Editing a minibinder against a Streptomyces RimI-like enzyme

A leucine at the start of a helix, just after a glycine-threonine-glycine loop, marked the centre of the site. It belonged to the target, a ribosomal protein S18 acetylase RimI-like enzyme from Streptomyces. The target's N-terminal strand ran beside it, and charged residues lined the far end of the helix.

Target sequence: MHVWAVNDSDDDLAAGLVGYTWATWLHVTYLWVDERHRGTGLGAALLREAERIASKDRGCRSSRLETWDFQAPRFYEKQGYEVVCVIPDYPPGITEYTLMKRLG

Starting minibinder, 90 residues: GKYDVLFLLIKTKEDGKNKYMPLVFLRAKGSDTTEAEVFPATSTTLEDAIDEFKAFVRKLKKKRPKYAEELDAVLADLDNPDDVPIFDNN

In silico complex, binder last:
């Protein structure tokens, strides 16, 4: 399991990413950016570092994640991810997206 | 070294002006965990941002003495603007 934690100058947690690598895939389980640091590019930088480590150190060729429609699917698309699955009502009233990206 | 240290400036635009946010990733080689420090985006020019980044790295070196050798390498790279990685968030 890979955990990235970003601290700001006040030692408050600014962002975090949790993921794991399996079968040449990075699975991004959780990406969170504190409200005070949104819009700064911090989430994108953290994701790119996770992808770099997965590719260079763990031999991963691909990355995937799931996100909900009220979250930021456009954020991941801007980072080069593509929607490959759309599951309506999962949970009810909410659409889940599965996204993937080729690494390297 | 036993450690990987990666640094960059994240460039954004705010109210028509550039802003540069310093970011450092710190990792023991082979570790499942990476730590990072983000610093205030206090400068609107690259030259000023690099000077502030040097100051932040010197403070970080005191806070994280086991990374001192790698952070000295970061300081050396910061002395050469062409060696400073910039992540453009536009």
């Amino acid at each position: 399991m890979h955990v990235w934690a970003v601290n700001d100058s006040d030692d408050d947690l600014a962002a975090g990413l949790v993921g794991y690598t399996w079968a040449t895939w990075l699975h991004v389980t959780y990406l969170w950016v504190d409200e005070r640091h949104r819009g700064t590019g911090l989430g994108a930088a953290l994701l790119r570092e996770a992808e770099r480590i997965a590719s260079k150190d763990r031999g991963c060729r691909s990355s995937r994640l799931e996100t909900w429609d009220f979250q930021a699917p456009r954020f991941y698309e801007k980072q080069g991810y593509e929607v490959v699955c759309v599951i309506p009502d999962y949970p009810p009233g909410i659409t889940e997206y599965t996204l993937m990206k080729r690494l390297g | 070294g036993k450690y990987d240290v990666l640094f960059l400036l994240i460039k954004t635009k705010e109210d028509g002006k550039n802003k540069y946010m310093p970011l450092v990733f710190l990792r023991a080689k082979g570790s499942d965990t990476t730590e990072a420090e983000v610093f205030p985006a206090t400068s609107t020019t690259l030259e000023d941002a690099i000077d502030e980044f040097k100051a932040f790295v010197r403070k970080l070196k005191k806070k994280r003495p086991k990374y001192a050798e790698e952070l000295d390498a970061v300081l050396a790279d910061l002395d050469n603007p062409d060696d400073v990685p910039i992540f453009d968030n536009n």

At the start, the binder's third strand paired with the target's N-terminal strand through backbone hydrogen bonds, while its other strands lay against the helix and loop around that leucine, target L42. Each design was made from the best so far, the incumbent, and compared with it. All structures and binding effects described here, however plausible, were computed and not measured.

Design 1. Relative to the incumbent, A36E made the predicted interaction with the target far weaker. Binder A36, in the third strand, had formed backbone hydrogen bonds with target A5 and N7 and rested against target V6. The glutamate variant could not be placed reliably, so its contacts were unknown. A long, charged side chain may have been hard to fit where the strands met.

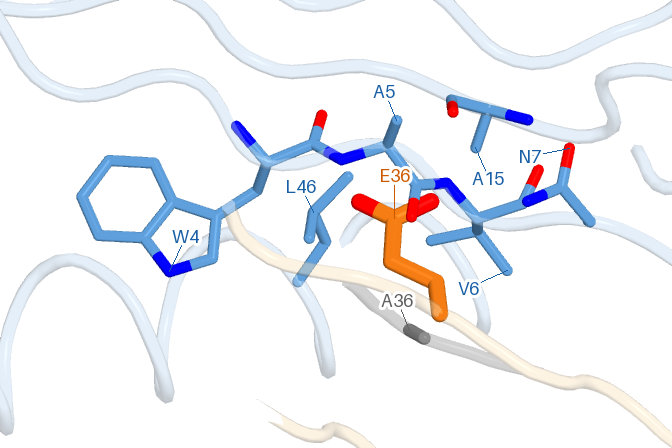
A36E laid onto the earlier pose near target A5, V6 and N7, with the old side chain gray, the new one orange and target residues blue. The close-ups each come from a single predicted structure, whose polar contacts are dashed; some don't hold up in repeat predictions, and the text doesn't count them.

Design 2. Variant A36Q showed a large loss in computed affinity. Again, no dependable binding arrangement replaced the strand pairing seen with alanine. Glutamine is about the size of glutamate but neutral, so the two results together suggested that bulk, more than charge, was the difficulty. A36 was kept.

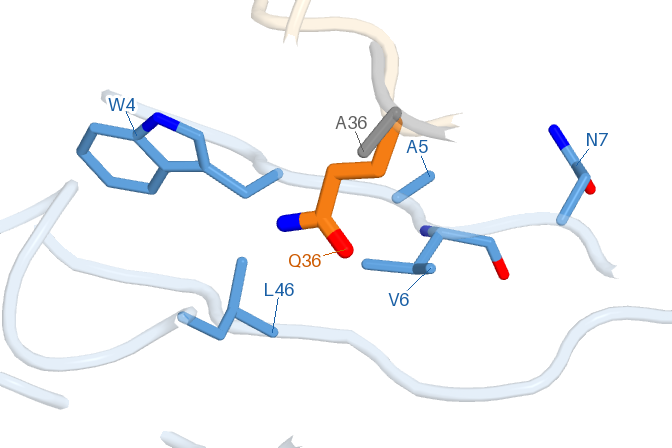
A36Q laid onto the earlier pose near target W4, A5, V6, N7 and L46.

Design 3. The T33I variant's affinity was expected to rise above the incumbent's. Threonine and isoleucine alike only grazed target V3 from the third strand, but neighbouring binder D32 gained a hydrogen bond and packing with target H2. The benefit may therefore have come indirectly, through the seating of the strand's end. T33I was carried forward.

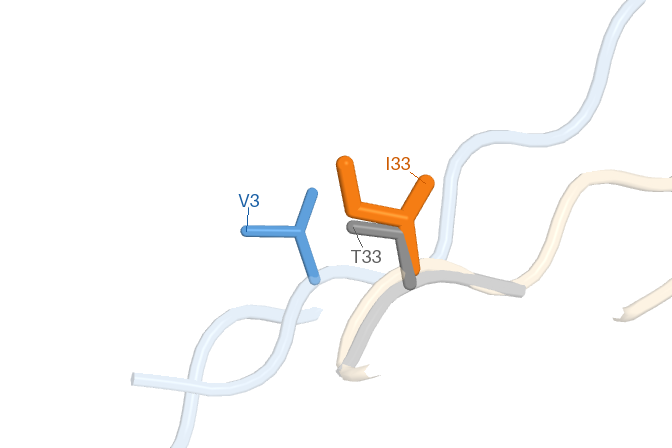
T33I beside target V3.

Design 4. Compared with the incumbent, F87Y weakened the modelled interaction. Binder F87, in the fourth strand, had lain against A44, A45 and R48 of the target helix. Tyrosine kept target A44 and R48 but lost A45, perhaps because the ring shifted to accommodate its hydroxyl. The incumbent stood.

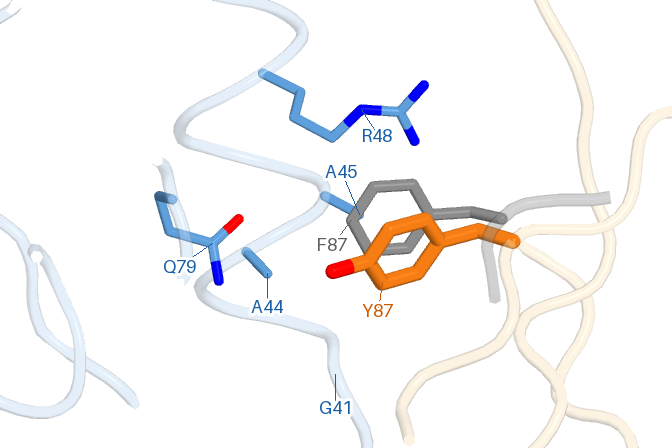
F87Y among target G41, A44, A45, R48 and Q79.

Design 5. For variant L23T, the prediction was a large loss in affinity. Binder L23 had reached from the second strand to target L42, whereas the shorter, more polar threonine made no lasting contact. Binder I10 picked up target L42, but binder V38 lost it, and hydrogen bonds from binder S31 and D32 to target R58 and H2, respectively, disappeared. Covering the central leucine seemed to require a substantial nonpolar side chain here, and L23 stayed.

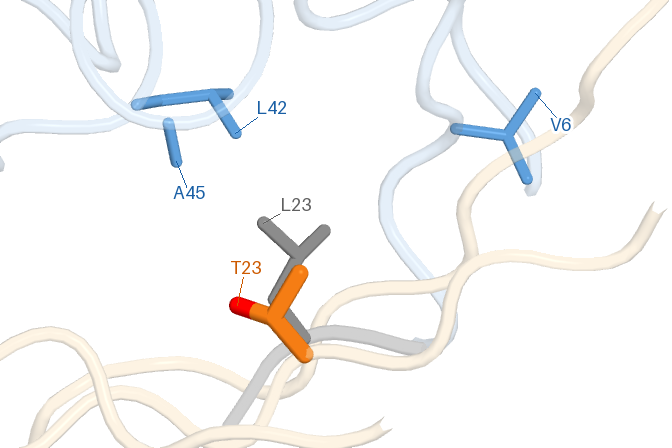
L23T near target V6, L42 and A45.

Design 6. The L6T variant's predicted affinity rose above that of the incumbent. Binder L6, in the first strand, had only brushed target E49 and R52. Threonine formed a hydrogen bond with target E49, and binder D4 gained a salt bridge to target R52, although it also approached the like-charged E49. A small polar group plausibly suited this charged stretch of helix better than a hydrocarbon did. L6T joined the incumbent.

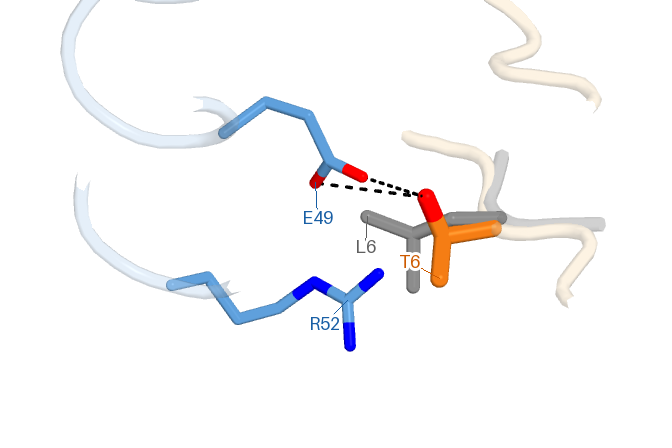
L6T facing target E49 and R52.

Design 7. Together, I33F and F87Y made the computed interaction stronger than the incumbent's. Binder F33 packed against target V3 and A5, where isoleucine had scarcely reached V3. Binder Y87 again kept target A44 and R48 while losing A45. Since F87Y alone had been unfavourable, the added aromatic packing was a tempting explanation, but I33F was never tried alone and the background had changed. Both edits were carried forward, with the credit unresolved.

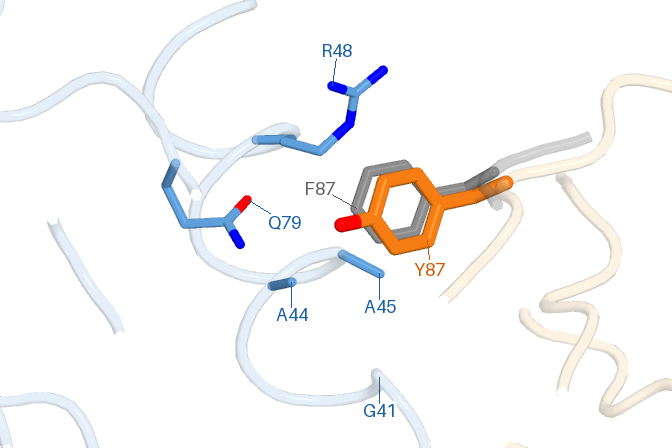
F87Y in the paired variant, with target A44, A45, R48 and Q79.

Design 8. Variant E35Q gave essentially no change in predicted affinity. Either side chain made only glancing contact with target A5. Although this position lay in the pairing strand, its charge appeared to contribute little, and the incumbent kept E35.

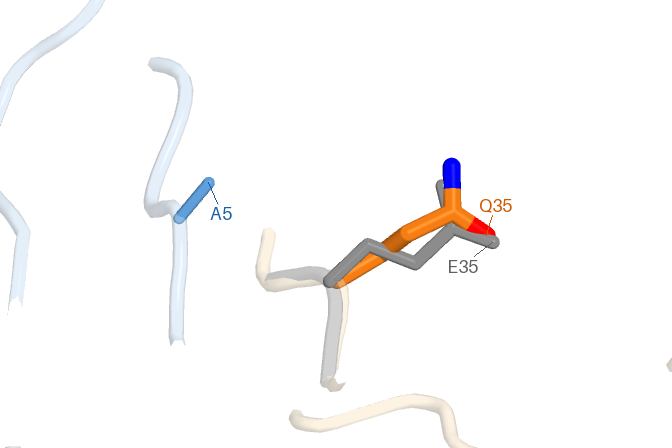
E35Q beside target A5.

Design 9. With F39G, modelled affinity climbed above the incumbent's. Binder F39, in the loop after the third strand, had skimmed target S9, and glycine only skimmed target D8. The larger changes lay elsewhere. Binder F25 gained packing with target V3 and A45, binder R27 drew near the like-charged target R52, and binder D32 gave up its earlier contacts with target H2 and V3 for a backbone bond to H2. The strand pairing had slipped by one residue, so that binder A36 now bonded to target W4 and V6. Glycine's flexibility, or the removal of the ring, may have allowed this new register. F39G was retained.

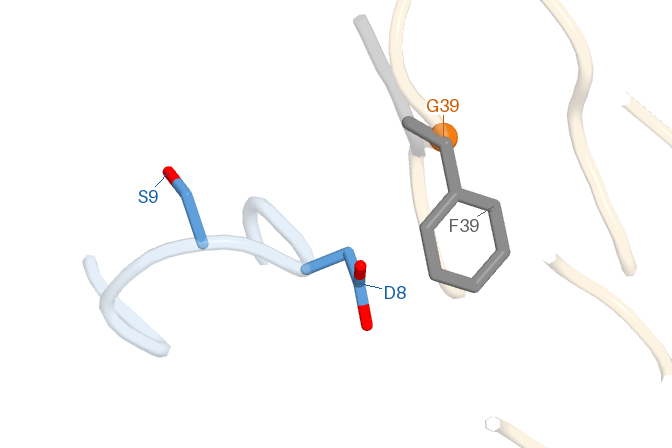
F39G near target D8 and S9.

Design 10. Relative to the incumbent, D32S left the predicted interaction much weaker. Binder D32, in the loop before the third strand, had combined its backbone bond to target H2 with a salt bridge to target R58. Serine bonded to the backbone of target M1, and its own backbone paired with target V3, but the salt bridge was gone. Neutral hydrogen bonds apparently could not replace the charge pair, and the edit was dropped.

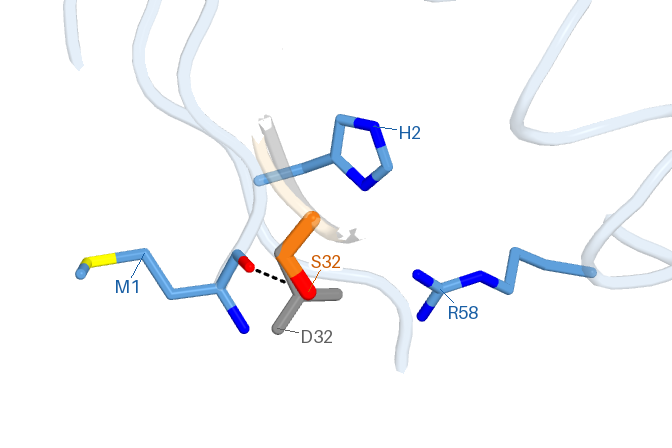
D32S with target M1, H2 and R58.

Design 11. Variant L8G brought a large loss in computed affinity. Binder L8, in the first strand, had made only marginal contact with target R48, and glycine held none steadily. Amid other rearrangements, however, binder M21 lost target L42, and binder F25 lost target V3 and A45. Glycine favours strands poorly and leaves a gap, so the leucine may have been supporting the sheet that presented those residues. L8 was kept.

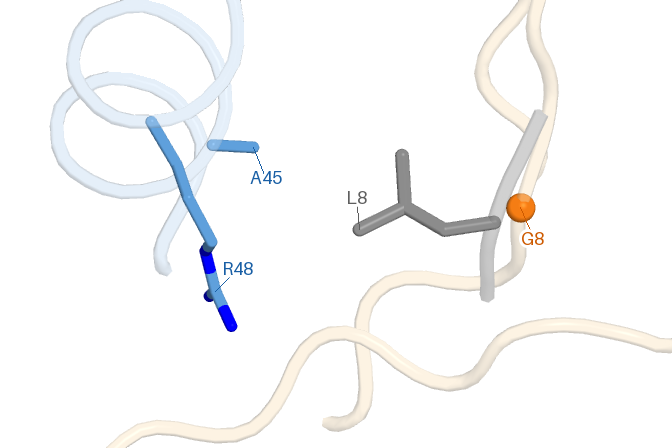
L8G near target A45 and R48.

Design 12. With I10A and N89I, affinity was expected to sink far below the incumbent's. Binder I10, in the first strand, had covered target G41 and A45, while alanine hardly reached A45. Binder N89, in the terminal loop, had touched target G41 and bonded to the backbone of target G39, whereas isoleucine lay against target A44. A salt bridge between binder K59 and target D8 also vanished. Lost packing and lost polar contacts could both have mattered. Neither edit was isolated, and neither was kept.

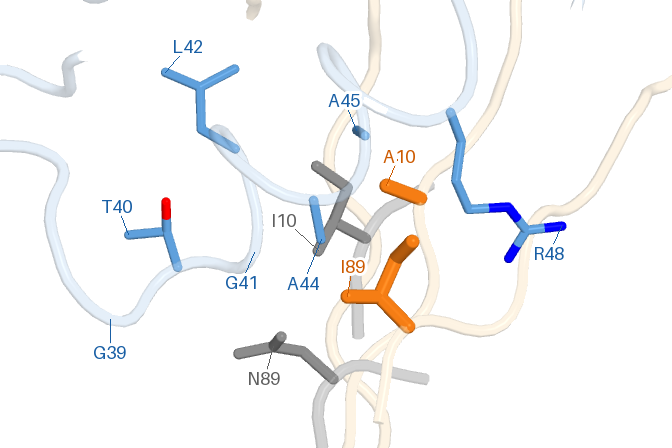
I10A and N89I around target G39, G41, A44 and A45.

Design 13. L8V with E35R made the modelled interaction neither appreciably stronger nor weaker. Binder V8 gave up the faint contact with target R48, while binder R35 formed a salt bridge to target D11, where glutamate had only grazed target W4. Valine, unlike glycine, suits a strand and may have preserved the sheet, although opposing effects of the two edits could also have cancelled. The incumbent remained.

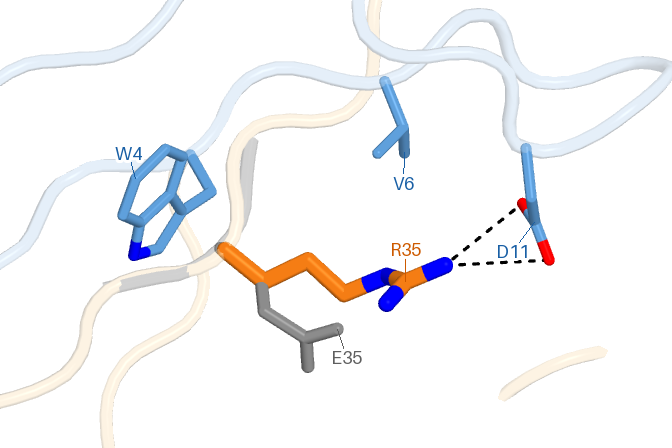
E35R with target W4, V6 and D11.

Design 14. For variant M21R, predicted affinity was about unchanged. Binder M21, in the second strand, had touched target T40 and L42, and arginine retained only T40. Binder F25 lost target V3 and A45, but binder I10 took up target L42 and the backbone of binder S31 bonded to target R58. These and other shifts may have balanced out. The edit was not adopted.

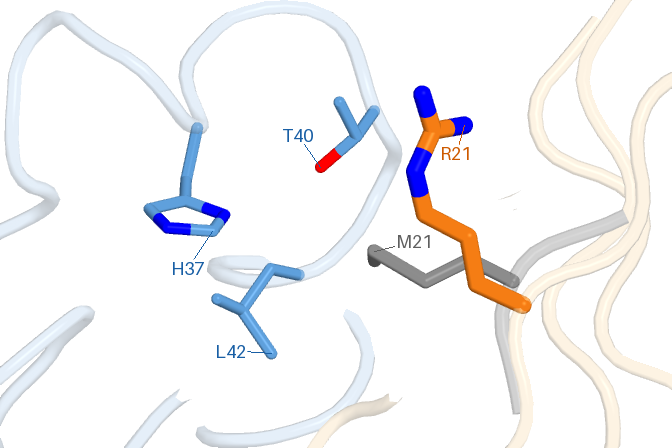
M21R near target H37, T40 and L42.

Design 15. The F33L variant's affinity was expected to stay level with the incumbent's. In the shifted register, binder F33 rested on target H2. Leucine rested on target W4 instead, and binder N89 gained contact with target T40. One packing arrangement seemed about as useful as the other, and F33 stayed.

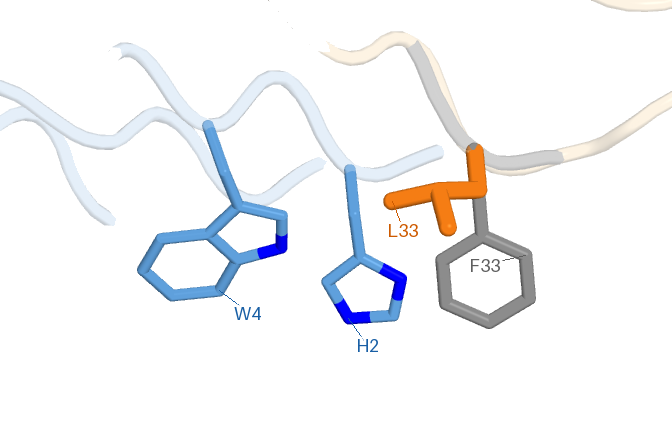
F33L beside target H2 and W4.

Design 16. V38K and N89D left the computed interaction about as strong as the incumbent's. In the third strand, binder K38 preserved valine's backbone bonds to target V6 and D8 and its contact with target L42, while trading side-chain packing with target V6 for A14 and H37. Binder D89 stayed against target G41 and exchanged the bond to target G39 for a hydrogen bond and salt bridge with target K78. Lysine's hydrocarbon stem may have stood in for valine, but the separate effects were unknown. Neither edit was carried forward.

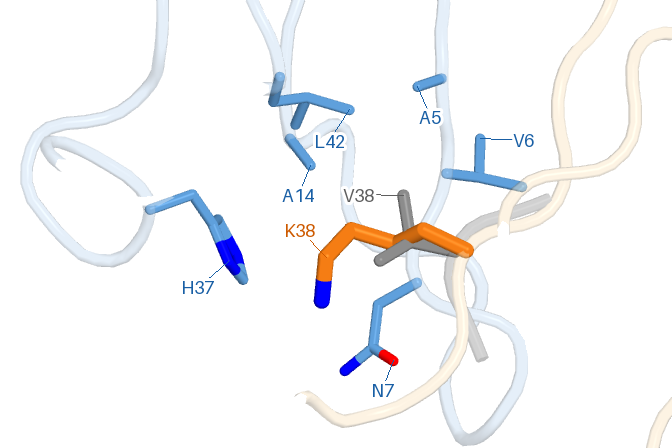
V38K among target V6, A14, H37 and L42.

Design 17. Variant D4P produced a loss in predicted affinity. Binder D4, in the first strand, had formed a salt bridge with target R52 while sitting near the acidic target E49 and D57. Proline made no persistent contact, removing attraction and repulsion together. The lost bridge, or proline's poor fit in a strand, probably outweighed any relief. D4 was retained.

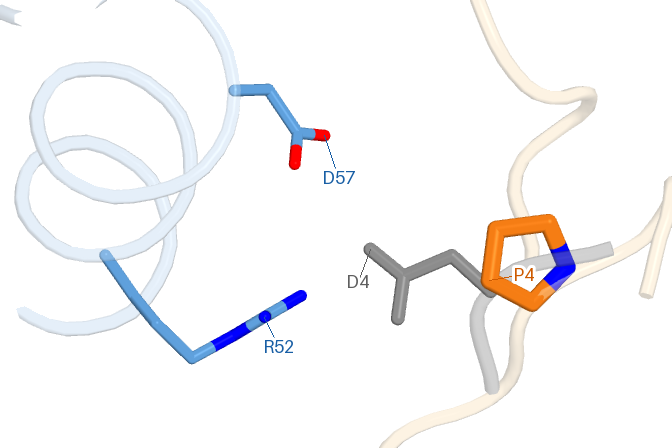
D4P near target R52 and D57.

Design 18. With D32N and K59F, modelled affinity fell far below the incumbent's. Binder N32 packed against target M1 and H2 and paired with the backbone of target V3, but held target R58 by a hydrogen bond in place of a salt bridge. In the binder's helix, F59 lost the packing and salt bridge that lysine had made with target D8. The result agreed with D32S in suggesting a need for charge at position 32, though the blame could not be divided between the edits. Both were discarded.

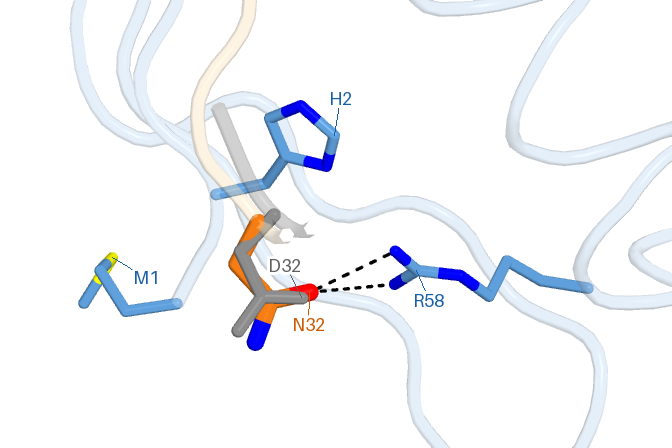
D32N with target M1, H2 and R58.

Design 19. Relative to the incumbent, F33N made the predicted interaction neither clearly stronger nor weaker. The binder's asparagine formed a hydrogen bond with target H2, replacing the ring's packing against it. Taken with F33L, this suggested that position 33 accepted varied chemistry in the shifted register. The incumbent was unchanged.

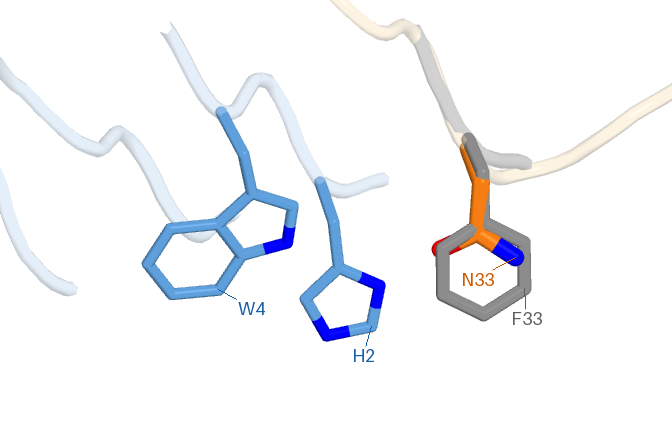
F33N beside target H2 and W4.

The best design overall was design 9, which differed from the start by L6T, T33F, F39G and F87Y. It was predicted to bind far better than the starting minibinder, and its interface was modelled with confidence.

Final sequence: GKYDVTFLLIKTKEDGKNKYMPLVFLRAKGSDFTEAEVGPATSTTLEDAIDEFKAFVRKLKKKRPKYAEELDAVLADLDNPDDVPIYDNN

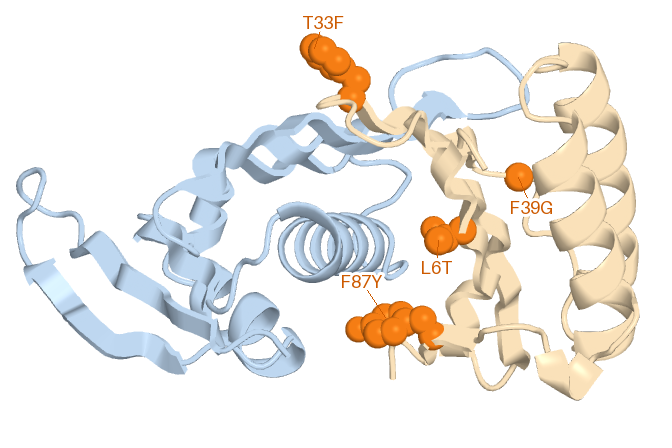
The whole final complex, with the target pale blue, the binder pale orange and the side chains that differ from the start as orange spheres.

The predictions favoured a binder that paired with the target's N-terminal strand through the backbones of binder T34, A36 and V38, with a small side chain at position 36 and glycine in preference to phenylalanine at 39. They also favoured nonpolar cover over the target helix, with binder L23 on target L42, binder I10 on target G41 and A45, and binder F25 on target A45 and L46, although I10 was never edited alone and F25 not at all. Binder Y87 lay on target A44 and R48 and bonded to target Q79 in the final model, but tyrosine showed no advantage on its own.

Around this core, the predictions preferred complementary polar groups on the binder: aspartate at 32 for target R58, threonine at 6 for target E49, aspartate at 4 for target R52 and, less certainly, lysine at 59 for target D8. Binder positions 21, 35 and, after the register shift, 33 tolerated the substitutions tried. The changes to avoid, by these predictions, were a long polar side chain at 36, a short polar one at 23, loss of the negative charge at 32, and residues that suit a strand poorly, such as glycine at 8 or proline at 4.